# Fitting a nanobody to a DUF551 protein

A tryptophan sits in a loop of our target, a DUF551 domain-containing protein from Cytophagales. Just before it come a lysine and a glutamate, and shortly after it comes a strand carrying two more aromatic residues.

Target sequence: MSRQAMINLITTIPASNFKTWELAERVLRRCDGTTDWDEVDREGTNQGKEWLWFIRCHRLPKKPLTDSVCFMIYSGRVRGYFHIVSSGRAQEWVDKGYLLEDKPSGYVVVMANWVAIPESEQTEYSGFQGWRYTEKQP

Starting nanobody (VHH): EVQLVESGGGLVQPGGSLRLSCAASGFDFSGYSLSWVRQAPGKGLEWIGRINDKGDTIYNPSLQSLVTISRDNSKNTLYLQMNSLRAEDTATYYCARGSAFSAPLNYWGQGTTVTVSS

Co-folded model of the target and the binder:
């Protein structure tokens, strides 16, 4: 594994998004790239969209994200990580029905497949706005 | 600060009806889609449906005959009407701001509990 080929992201879930960590983690675990039901419409378009997690970016990360993960901070601790599954213009994801903003600017990094870090292994990390590169590994 | 506060839960008899409310503040309510999600005891989260900023609804097909989602933008309030309730509809019901099916449903209320029991 070369240092240049394996870079990950880290970001924060603000405490105002969820009243408890228990609820937050249940929502994060649900973001597994599956739908609530298996139906697809006649044109092959998925009617029950996958539960995915998005982070917003002014610009896409410039370093390659192949096989990268994004670590998530909640209430001052690194709780786990998502696998990065896609990225692109925010407008593209609005057009697909995944984001509900009118005329969004910028980009998203799209994530799924939550992996919890056991509580005894969670490290302290102060929250911050946006995202950062990290050398932290799963 | 974004706030979503559910109310209207309680005990209801099988076959009964109930309307839940979600009072919103701290954001431009009329510009956002809103969802209802529930969690029955011992079960995972189950998405019920969403209503977009234009009032269009999409429902989980397994629940669509039981529920109607509406909104009143003048009161910053989201509603869930439930009919013909059965014991399996016993759950904590949450409202959430965000896309209907995908994360981030990134702001959630604390929930209101509905118990269907005779």
């Amino acid at each position: 594994m070369s240092r240049q080929a394996m870079i990950n992201l880290i970001t924060t879930i603000p405490a105002s998004n969820f009243k408890t960590w228990e609820l937050a983690e249940r929502v994060l675990r649900r973001c597994d790239g599956t739908t609530d039901w298996d139906e697809v419409d006649r044109e092959g378009t998925n009617q029950g969209k996958e539960w995915l997690w998005f982070i917003r970016c002014h610009r896409l990360p410039k370093k390659p994200l192949t096989d990268s993960v994004c670590f998530m901070i909640y209430s001052g601790r690194v709780r786990g990580y998502f696998h990065i599954v896609s990225s692109g213009r925010a407008q593209e994801w609005v057009d697909k029905g995944y984001l509900l903003e009118d005329k969004p600017s910028g980009y998203v990094v799209v994530m799924a497949n939550w992996v919890a870090i056991p509580e005894s292994e969670q490290t302290e990390y102060s929250g911050f706005q946006g995202w950062r590169y990290t050398e932290k590994q799963p | 600060e974004v706030q979503l506060v559910e109310s209207g839960g309680g005990l209801v008899q099988p076959g009964g009806s109930l309307r839940l409310s979600c009072a919103a503040s701290g954001f431009d309510f009329s510009g956002y889609s809103l969802s209802w999600v529930r969690q029955a005891p011992g079960k995972g989260l189950e998405w019920i449906g969403r209503i977009n900023d234009k009032g269009d609804t999409i429902y989980n097909p397994s629940l669509q005959s039981l529920v109607t989602i509406s909104r009143d933008n003048s009161k910053n309030t989201l509603y869930l009407q439930m009919n013909s309730l059965r014991a399996e509809d016993t759950a904590t019901y949450y409202c959430a701001r965000g896309s209907a099916f995908s994360a981030p449903l990134n702001y959630w209320g604390q929930g209101t509990t509905v118990t269907v029991s005779s």

Every structure and binding effect described here is inferred by computation, and none has been measured. Residues are numbered sequentially along each chain, without an antibody numbering scheme. Each design applies script-chosen edits to the parent sequence, meaning the best nanobody so far. The first parent is the starting nanobody, which has no reliable predicted position on the target.

Design 1. I58→L + F101→N + S102→W + N106→A ranks worse than the parent sequence. The edits reshape a hydrophobic side chain in CDR2 and, in CDR3, move aromatic bulk one position along and remove the amide at 106. Neither nanobody docks convincingly, so contacts cannot explain the difference.

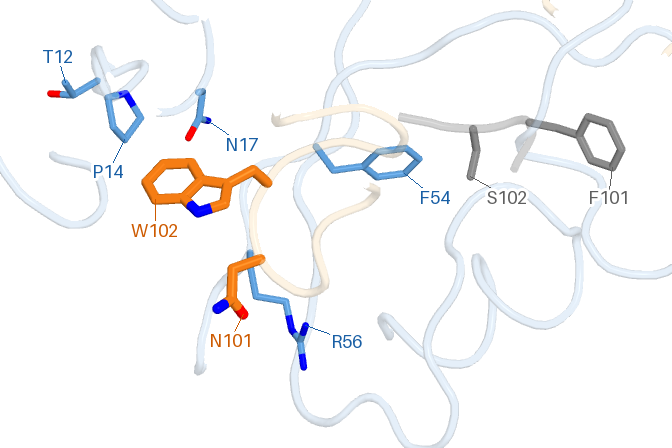
S102→W and F101→N near target N17, F54 and R56, with the old binder laid onto the new pose, old side chains in gray, new ones in orange and target residues in blue. In every panel, a dashed line is a polar contact in that particular model; only those that persist from model to model count as bonds in the text.

Design 2. L105→T + N106→I gives a poorer predicted binder. A hydrophobic and a polar position in CDR3 effectively trade places. There is still no trustworthy pose to interpret, and the starting nanobody remains the parent.

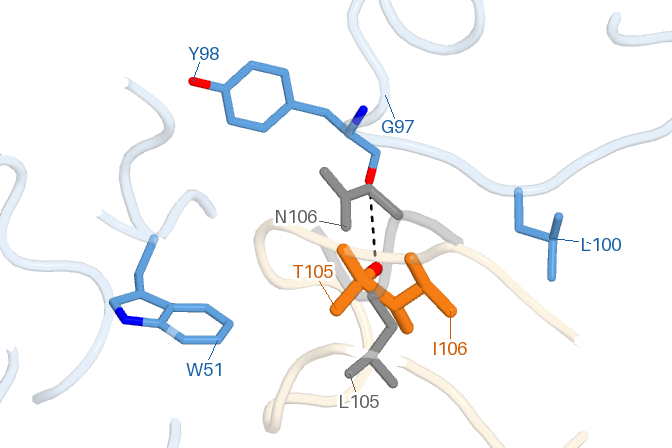
L105→T and N106→I near target W51, Y98 and L100, with the old binder laid onto the new pose.

Design 3. With D56→A + I58→L + F101→P + S102→G, the modelled interaction gets much stronger. A credible pose appears, with binder P101 resting against target K49 and W51, and binder G102 grazing target C31, W51 and L52. In CDR2, L58 brushes target N46, while A56 has no lasting contact. Proline offers a compact nonpolar ring that suits a tryptophan and the hydrocarbon stem of a lysine, and glycine may let the loop approach closely. That points toward the CDR3 pair, although no edit is tested alone. All four are carried forward.

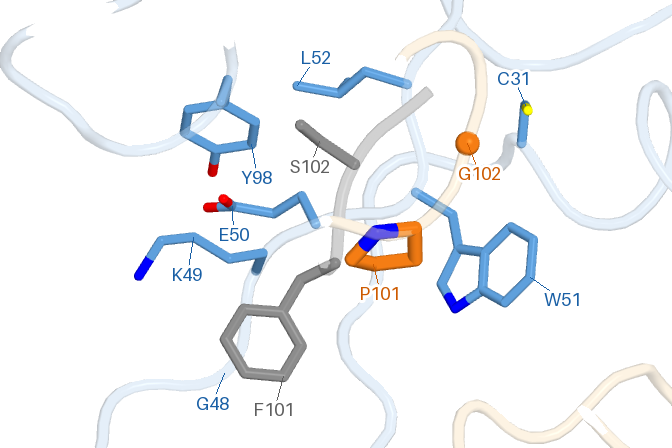
F101→P and S102→G beside target C31, K49, W51 and L52.

Design 4. S99→I + P101→D is expected to reduce affinity sharply. In the parent, binder S99 lies against target L100, and binder P101 against target K49 and W51; the variant has no dependable pose. Aspartate might seem a good partner for lysine, but pressing a charge against tryptophan could cost more in lost hydration than it returns. The bulkier isoleucine may also contribute.

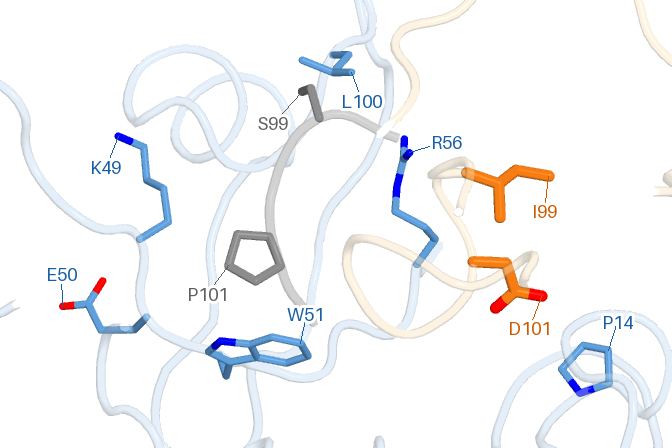
P101→D and S99→I near target K49, W51 and L100, with the variant laid onto the earlier pose.

Design 5. G102→D + N106→A ranks far worse. The parent's G102 skims target C31, W51 and L52, and its N106 just reaches target N17. After the edits, the nanobody cannot be placed reliably, perhaps because a carboxylate is a poor match for the largely nonpolar surroundings of the glycine.

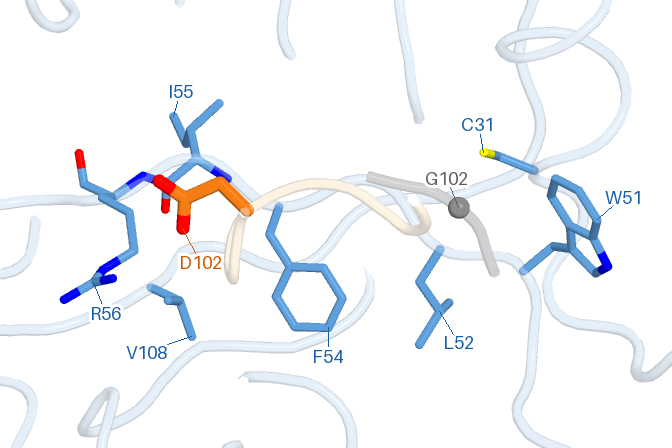
G102→D near target C31, W51 and L52, with the variant laid onto the earlier pose.

Design 6. L34→M + P104→G ranks far better. Binder position 34, in CDR1, makes no steady target contact as either residue. Binder P104 sits against target F54 and Y98, whereas G104 only grazes Y98, so these contacts do not explain the gain. Glycine may free CDR3 to settle more comfortably, or methionine may adjust the nanobody's internal packing. Both edits join the parent sequence.

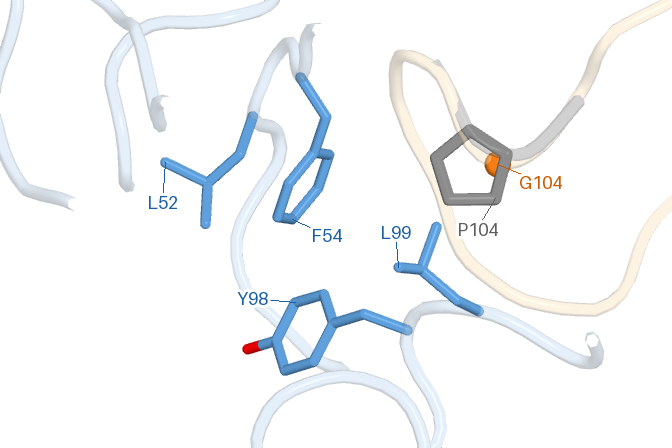
P104→G beside target F54 and Y98.

Design 7. S33→A + L58→V + A100→V + P101→M is expected to reduce affinity. Binder V100 keeps alanine's contact with target Y98 and adds L99, while binder M101 takes over from proline against target K49 and W51. Binder position 33 still skims target L100, but position 58 loses its light touch on target Q47. The pose shifts, suggesting that the larger CDR3 side chains need the nanobody to move.

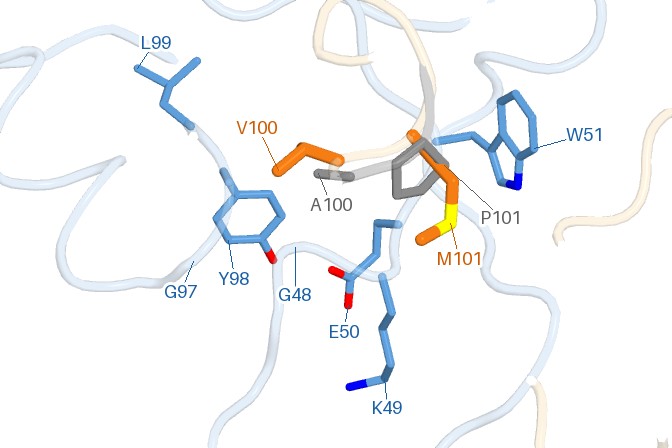
P101→M and A100→V beside target K49, W51, Y98 and L99.

Design 8. L58→M + Y59→M + S99→I + P101→Y makes a much poorer predicted binder. Binder Y101 adds target E50 to proline's contacts, and binder position 99 moves from target L100 to L99. Both methionines touch the target only lightly, like their predecessors. In the framework, Q110 gains target K19, but V37 loses target W51. Covering that tryptophan may matter more than adding contacts elsewhere.

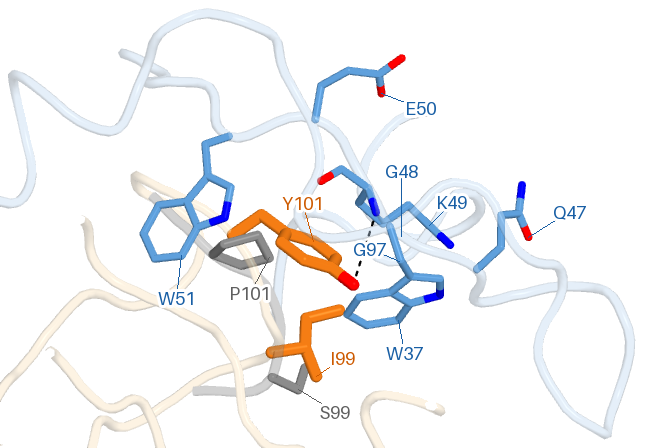
P101→Y and S99→I near target K49, E50, W51 and G97.

Design 9. After G102→R + Y107→D, the modelled interaction gets much weaker. Where glycine skims target C31 and W51 through W53, arginine lies against target Y98 and L99 and hydrogen-bonds to the G97 and Y98 backbone. Binder D107 only grazes target S16 and N17, where tyrosine fits closely. The pose shifts, and although binder Q110 gains target K19, binder A100 and A103 leave target Y98 and F54. The new bonds apparently cannot repay the lost packing.

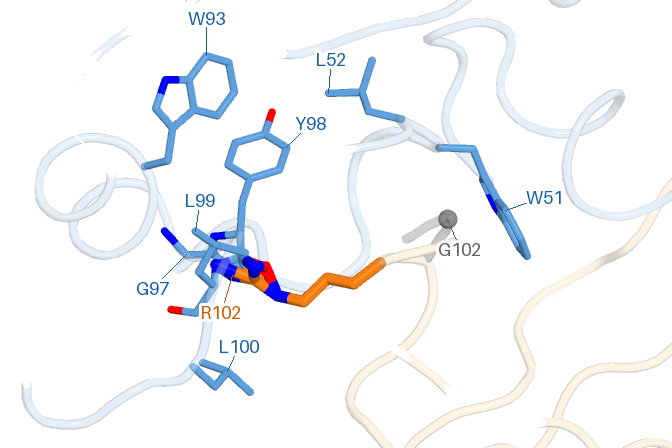
G102→R beside target G97, Y98 and L99.

Design 10. L58→V + P101→M ranks far worse. Binder position 58 trades a light touch on target Q47 for packing against E39 and V40. Binder M101 keeps proline's partners, adds target D36 and D38, and forms a backbone hydrogen bond with target L52. Binder R50 even gains a salt bridge to target E39, so the contacts do not account for the loss. Design 7 contains both edits and suffers less, suggesting that its other two partly compensate.

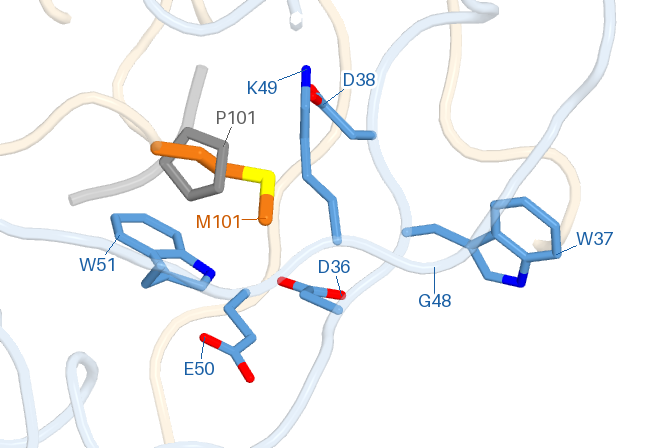
P101→M beside target D36, D38, K49 and W51.

Design 11. P101→K + G102→Y + A103→W + N106→S is expected to reduce affinity greatly. In the parent, binder A103 nestles against target W53 and F54 and shares a backbone hydrogen bond with L52, next to the patch met by the binder's proline and glycine. Three consecutive compact residues now become large ones, and no reliable pose remains. Crowding is a plausible cause.

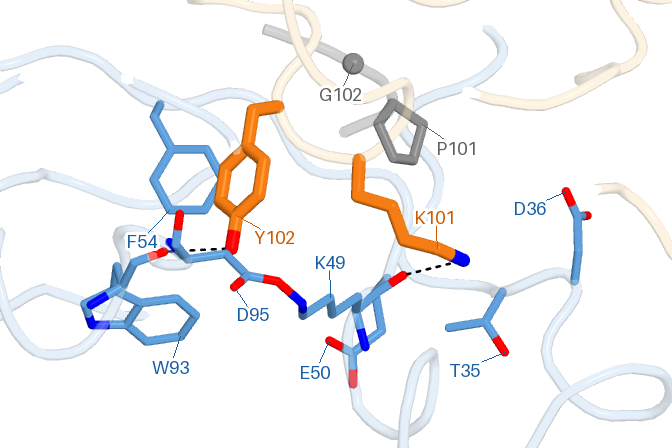
P101→K and G102→Y near target D36, K49, E50 and F54.

Design 12. Y59→A + G102→W yields a far poorer predicted binder. Alanine gives up tyrosine's slight contact with target W37. The new tryptophan lies against target K49 and Y98, and as the pose shifts, binder P101 and A100 lose those same partners. Binder V37 also leaves target W51. The large ring seems to displace existing contacts.

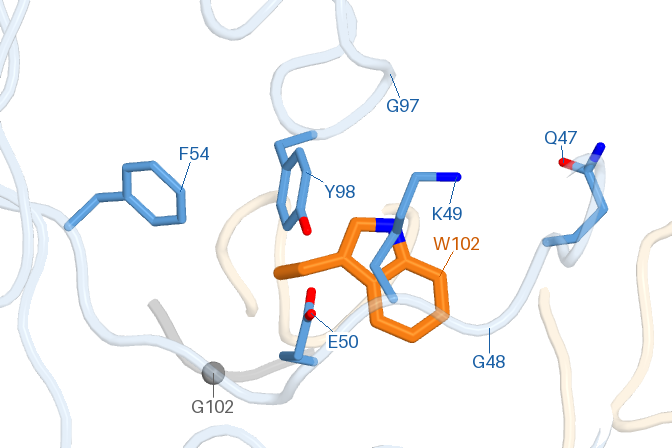
G102→W near target K49 and Y98, with the old binder laid onto the new pose.

Design 13. With G31→D + P101→N + G102→I + N106→A, the modelled interaction gets far weaker. The parent's G31 has no steady target contact and its N106 only a faint one, so suspicion falls on the two positions beside target W51. A polar amide and a branched side chain may fit poorly there, but the new pose is too uncertain to tell.

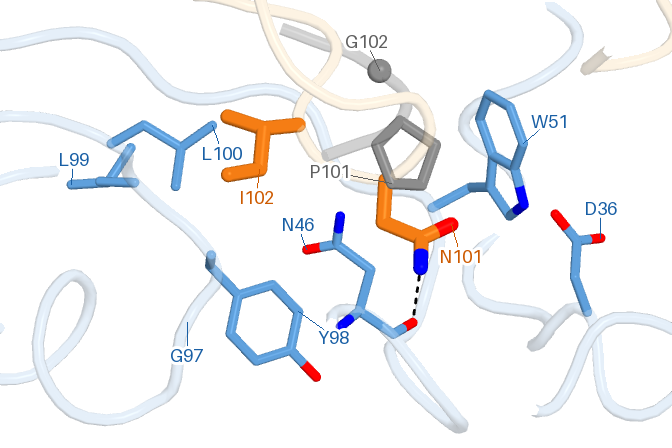
P101→N and G102→I near target W51, G97 and Y98.

Design 14. S33→M + A103→V ranks worse. Binder M33 turns a glancing contact with target L100 into closer packing. Binder V103 retains alanine's backbone hydrogen bond to target L52 and its contacts with W53 and F54. Nothing obvious is lost, leaving the decline unexplained.

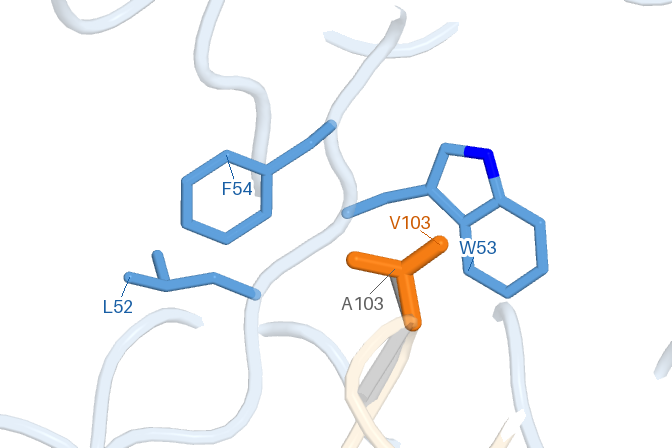
A103→V beside target L52, W53 and F54.

Design 15. P101→N + N106→A is expected to reduce affinity substantially. Binder N101 hydrogen-bonds to the backbone of target G48 but gives up proline's packing against K49 and W51. Binder position 106 brushes target N17 either way. The likelier cost is therefore the exchange of a nonpolar fit for a hydrogen bond that water could also supply.

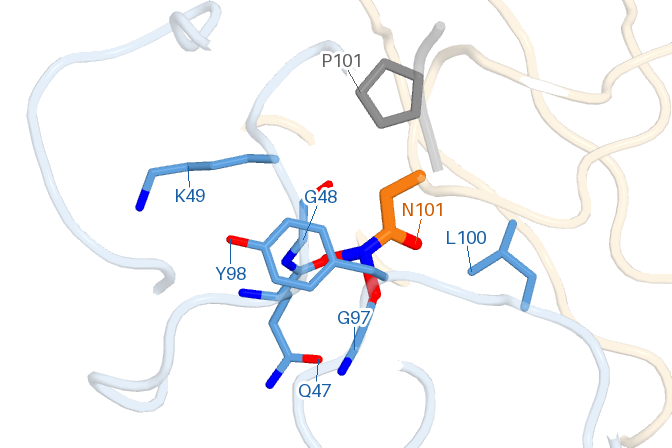
P101→N near target G48 and K49, with the old binder laid onto the new pose.

Design 16. L58→Y + P101→D + G102→I + N106→A is a much poorer predicted binder. The parent's L58 and N106 only skim target Q47 and N17, while its proline and glycine meet target W51. As in design 4, a variant with aspartate at 101 has no convincing pose, though the accompanying edits could share the blame.

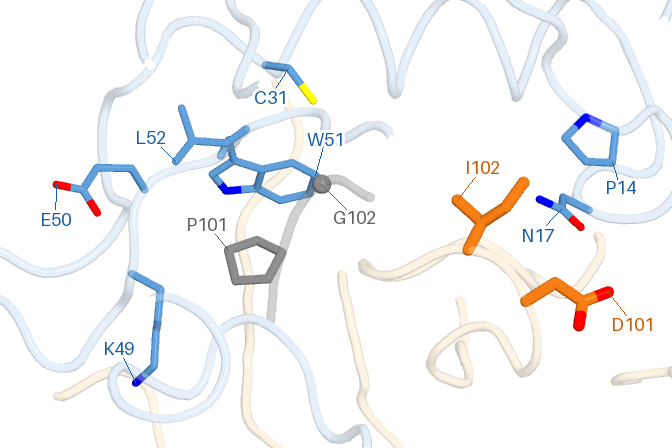
P101→D and G102→I near target K49, W51 and L52, with the variant laid onto the earlier pose.

Design 17. With D53→S + P101→N + G102→R + N106→A, the modelled interaction gets weaker. Binder position 53 stays out of steady contact, but CDR3 finds new partners. Its N101 keeps target W51 and bonds to the L52 backbone, while its R102 lies against target F54 and Y98 and hydrogen-bonds to the N46 and Y98 backbone. Binder A103 and A106 add backbone hydrogen bonds to target F54 and N17. These gains may explain a milder loss than in design 15, yet binder A100 and A103 forfeit their packing against target Y98 and F54.

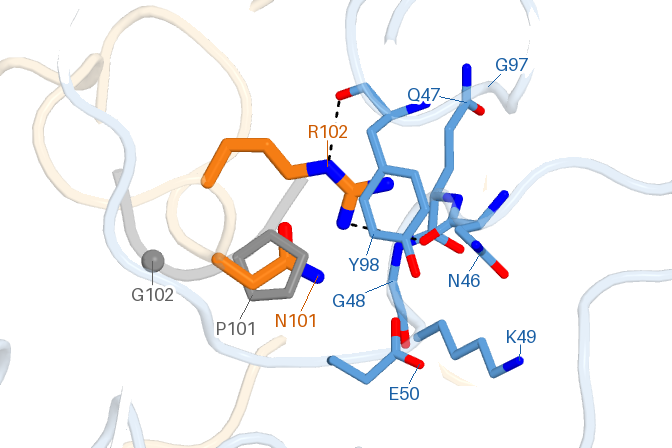
G102→R and P101→N near target N46, K49 and Y98.

Design 18. Y59→T + S99→M + A100→T + P101→R ranks worse. Binder R101 keeps contact with target K49 and W51, plausibly through its long stem, and hydrogen-bonds to the G48 backbone. Binder M99 still meets target L100, and binder Q110 gains target K19. However, the threonines at 59 and 100 lose touch with target W37 and Y98, which may outweigh the gains.

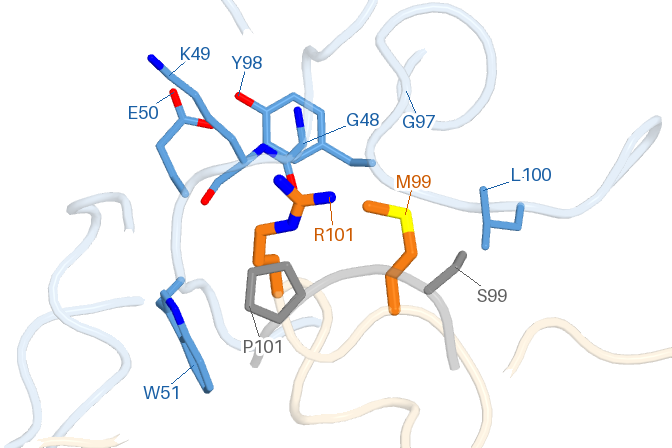
P101→R and S99→M beside target G48, K49, W51 and L100.

The best predicted binder overall is design 6. It ranks far better than the start, has a confidently modelled interface, and carries L34→M + D56→A + I58→L + F101→P + S102→G + P104→G.

Final sequence: EVQLVESGGGLVQPGGSLRLSCAASGFDFSGYSMSWVRQAPGKGLEWIGRINDKGATLYNPSLQSLVTISRDNSKNTLYLQMNSLRAEDTATYYCARGSAPGAGLNYWGQGTTVTVSS

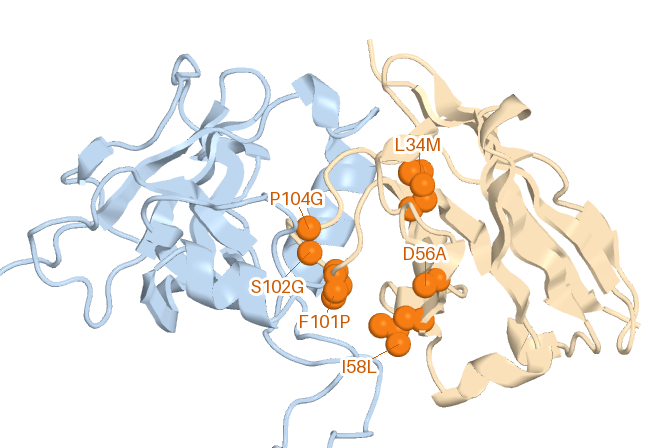
The whole final complex, with the target in pale blue, the binder in pale orange and side chains that differ from the start as orange spheres.

The predictions favor a binder that surrounds target W51 with nonpolar side chains, here V37, L45 and W108 from the framework and P101 from CDR3. The framework carries much of the remaining interface too. Its L45, Y94 and W108 cover the target helix around L23 and V27, and its W47, N60 and P61 gather around target W37. Binder Q39 and Y94 hydrogen-bond to target R26, while the backbones of binder L45, W47 and W108 bond to target R30, D36 and N17, respectively. These framework positions are never edited, so alternatives remain untested.

In CDR3, the predictions favor compact residues: S99 against target L100, A100 against target Y98, P101 against target K49 and W51, and A103 against target W53 and F54, with its backbone bonded to L52. Glycines at binder positions 102 and 104 complete that stretch, and the aromatic binder Y107 covers target S16 and N17. Because edits always come in groups, each individual preference is an inference. The changes to avoid, on this evidence, are replacing the proline at 101, adding bulk or charge at 102, and gaining new contacts at the expense of packing against target W51, F54 and Y98.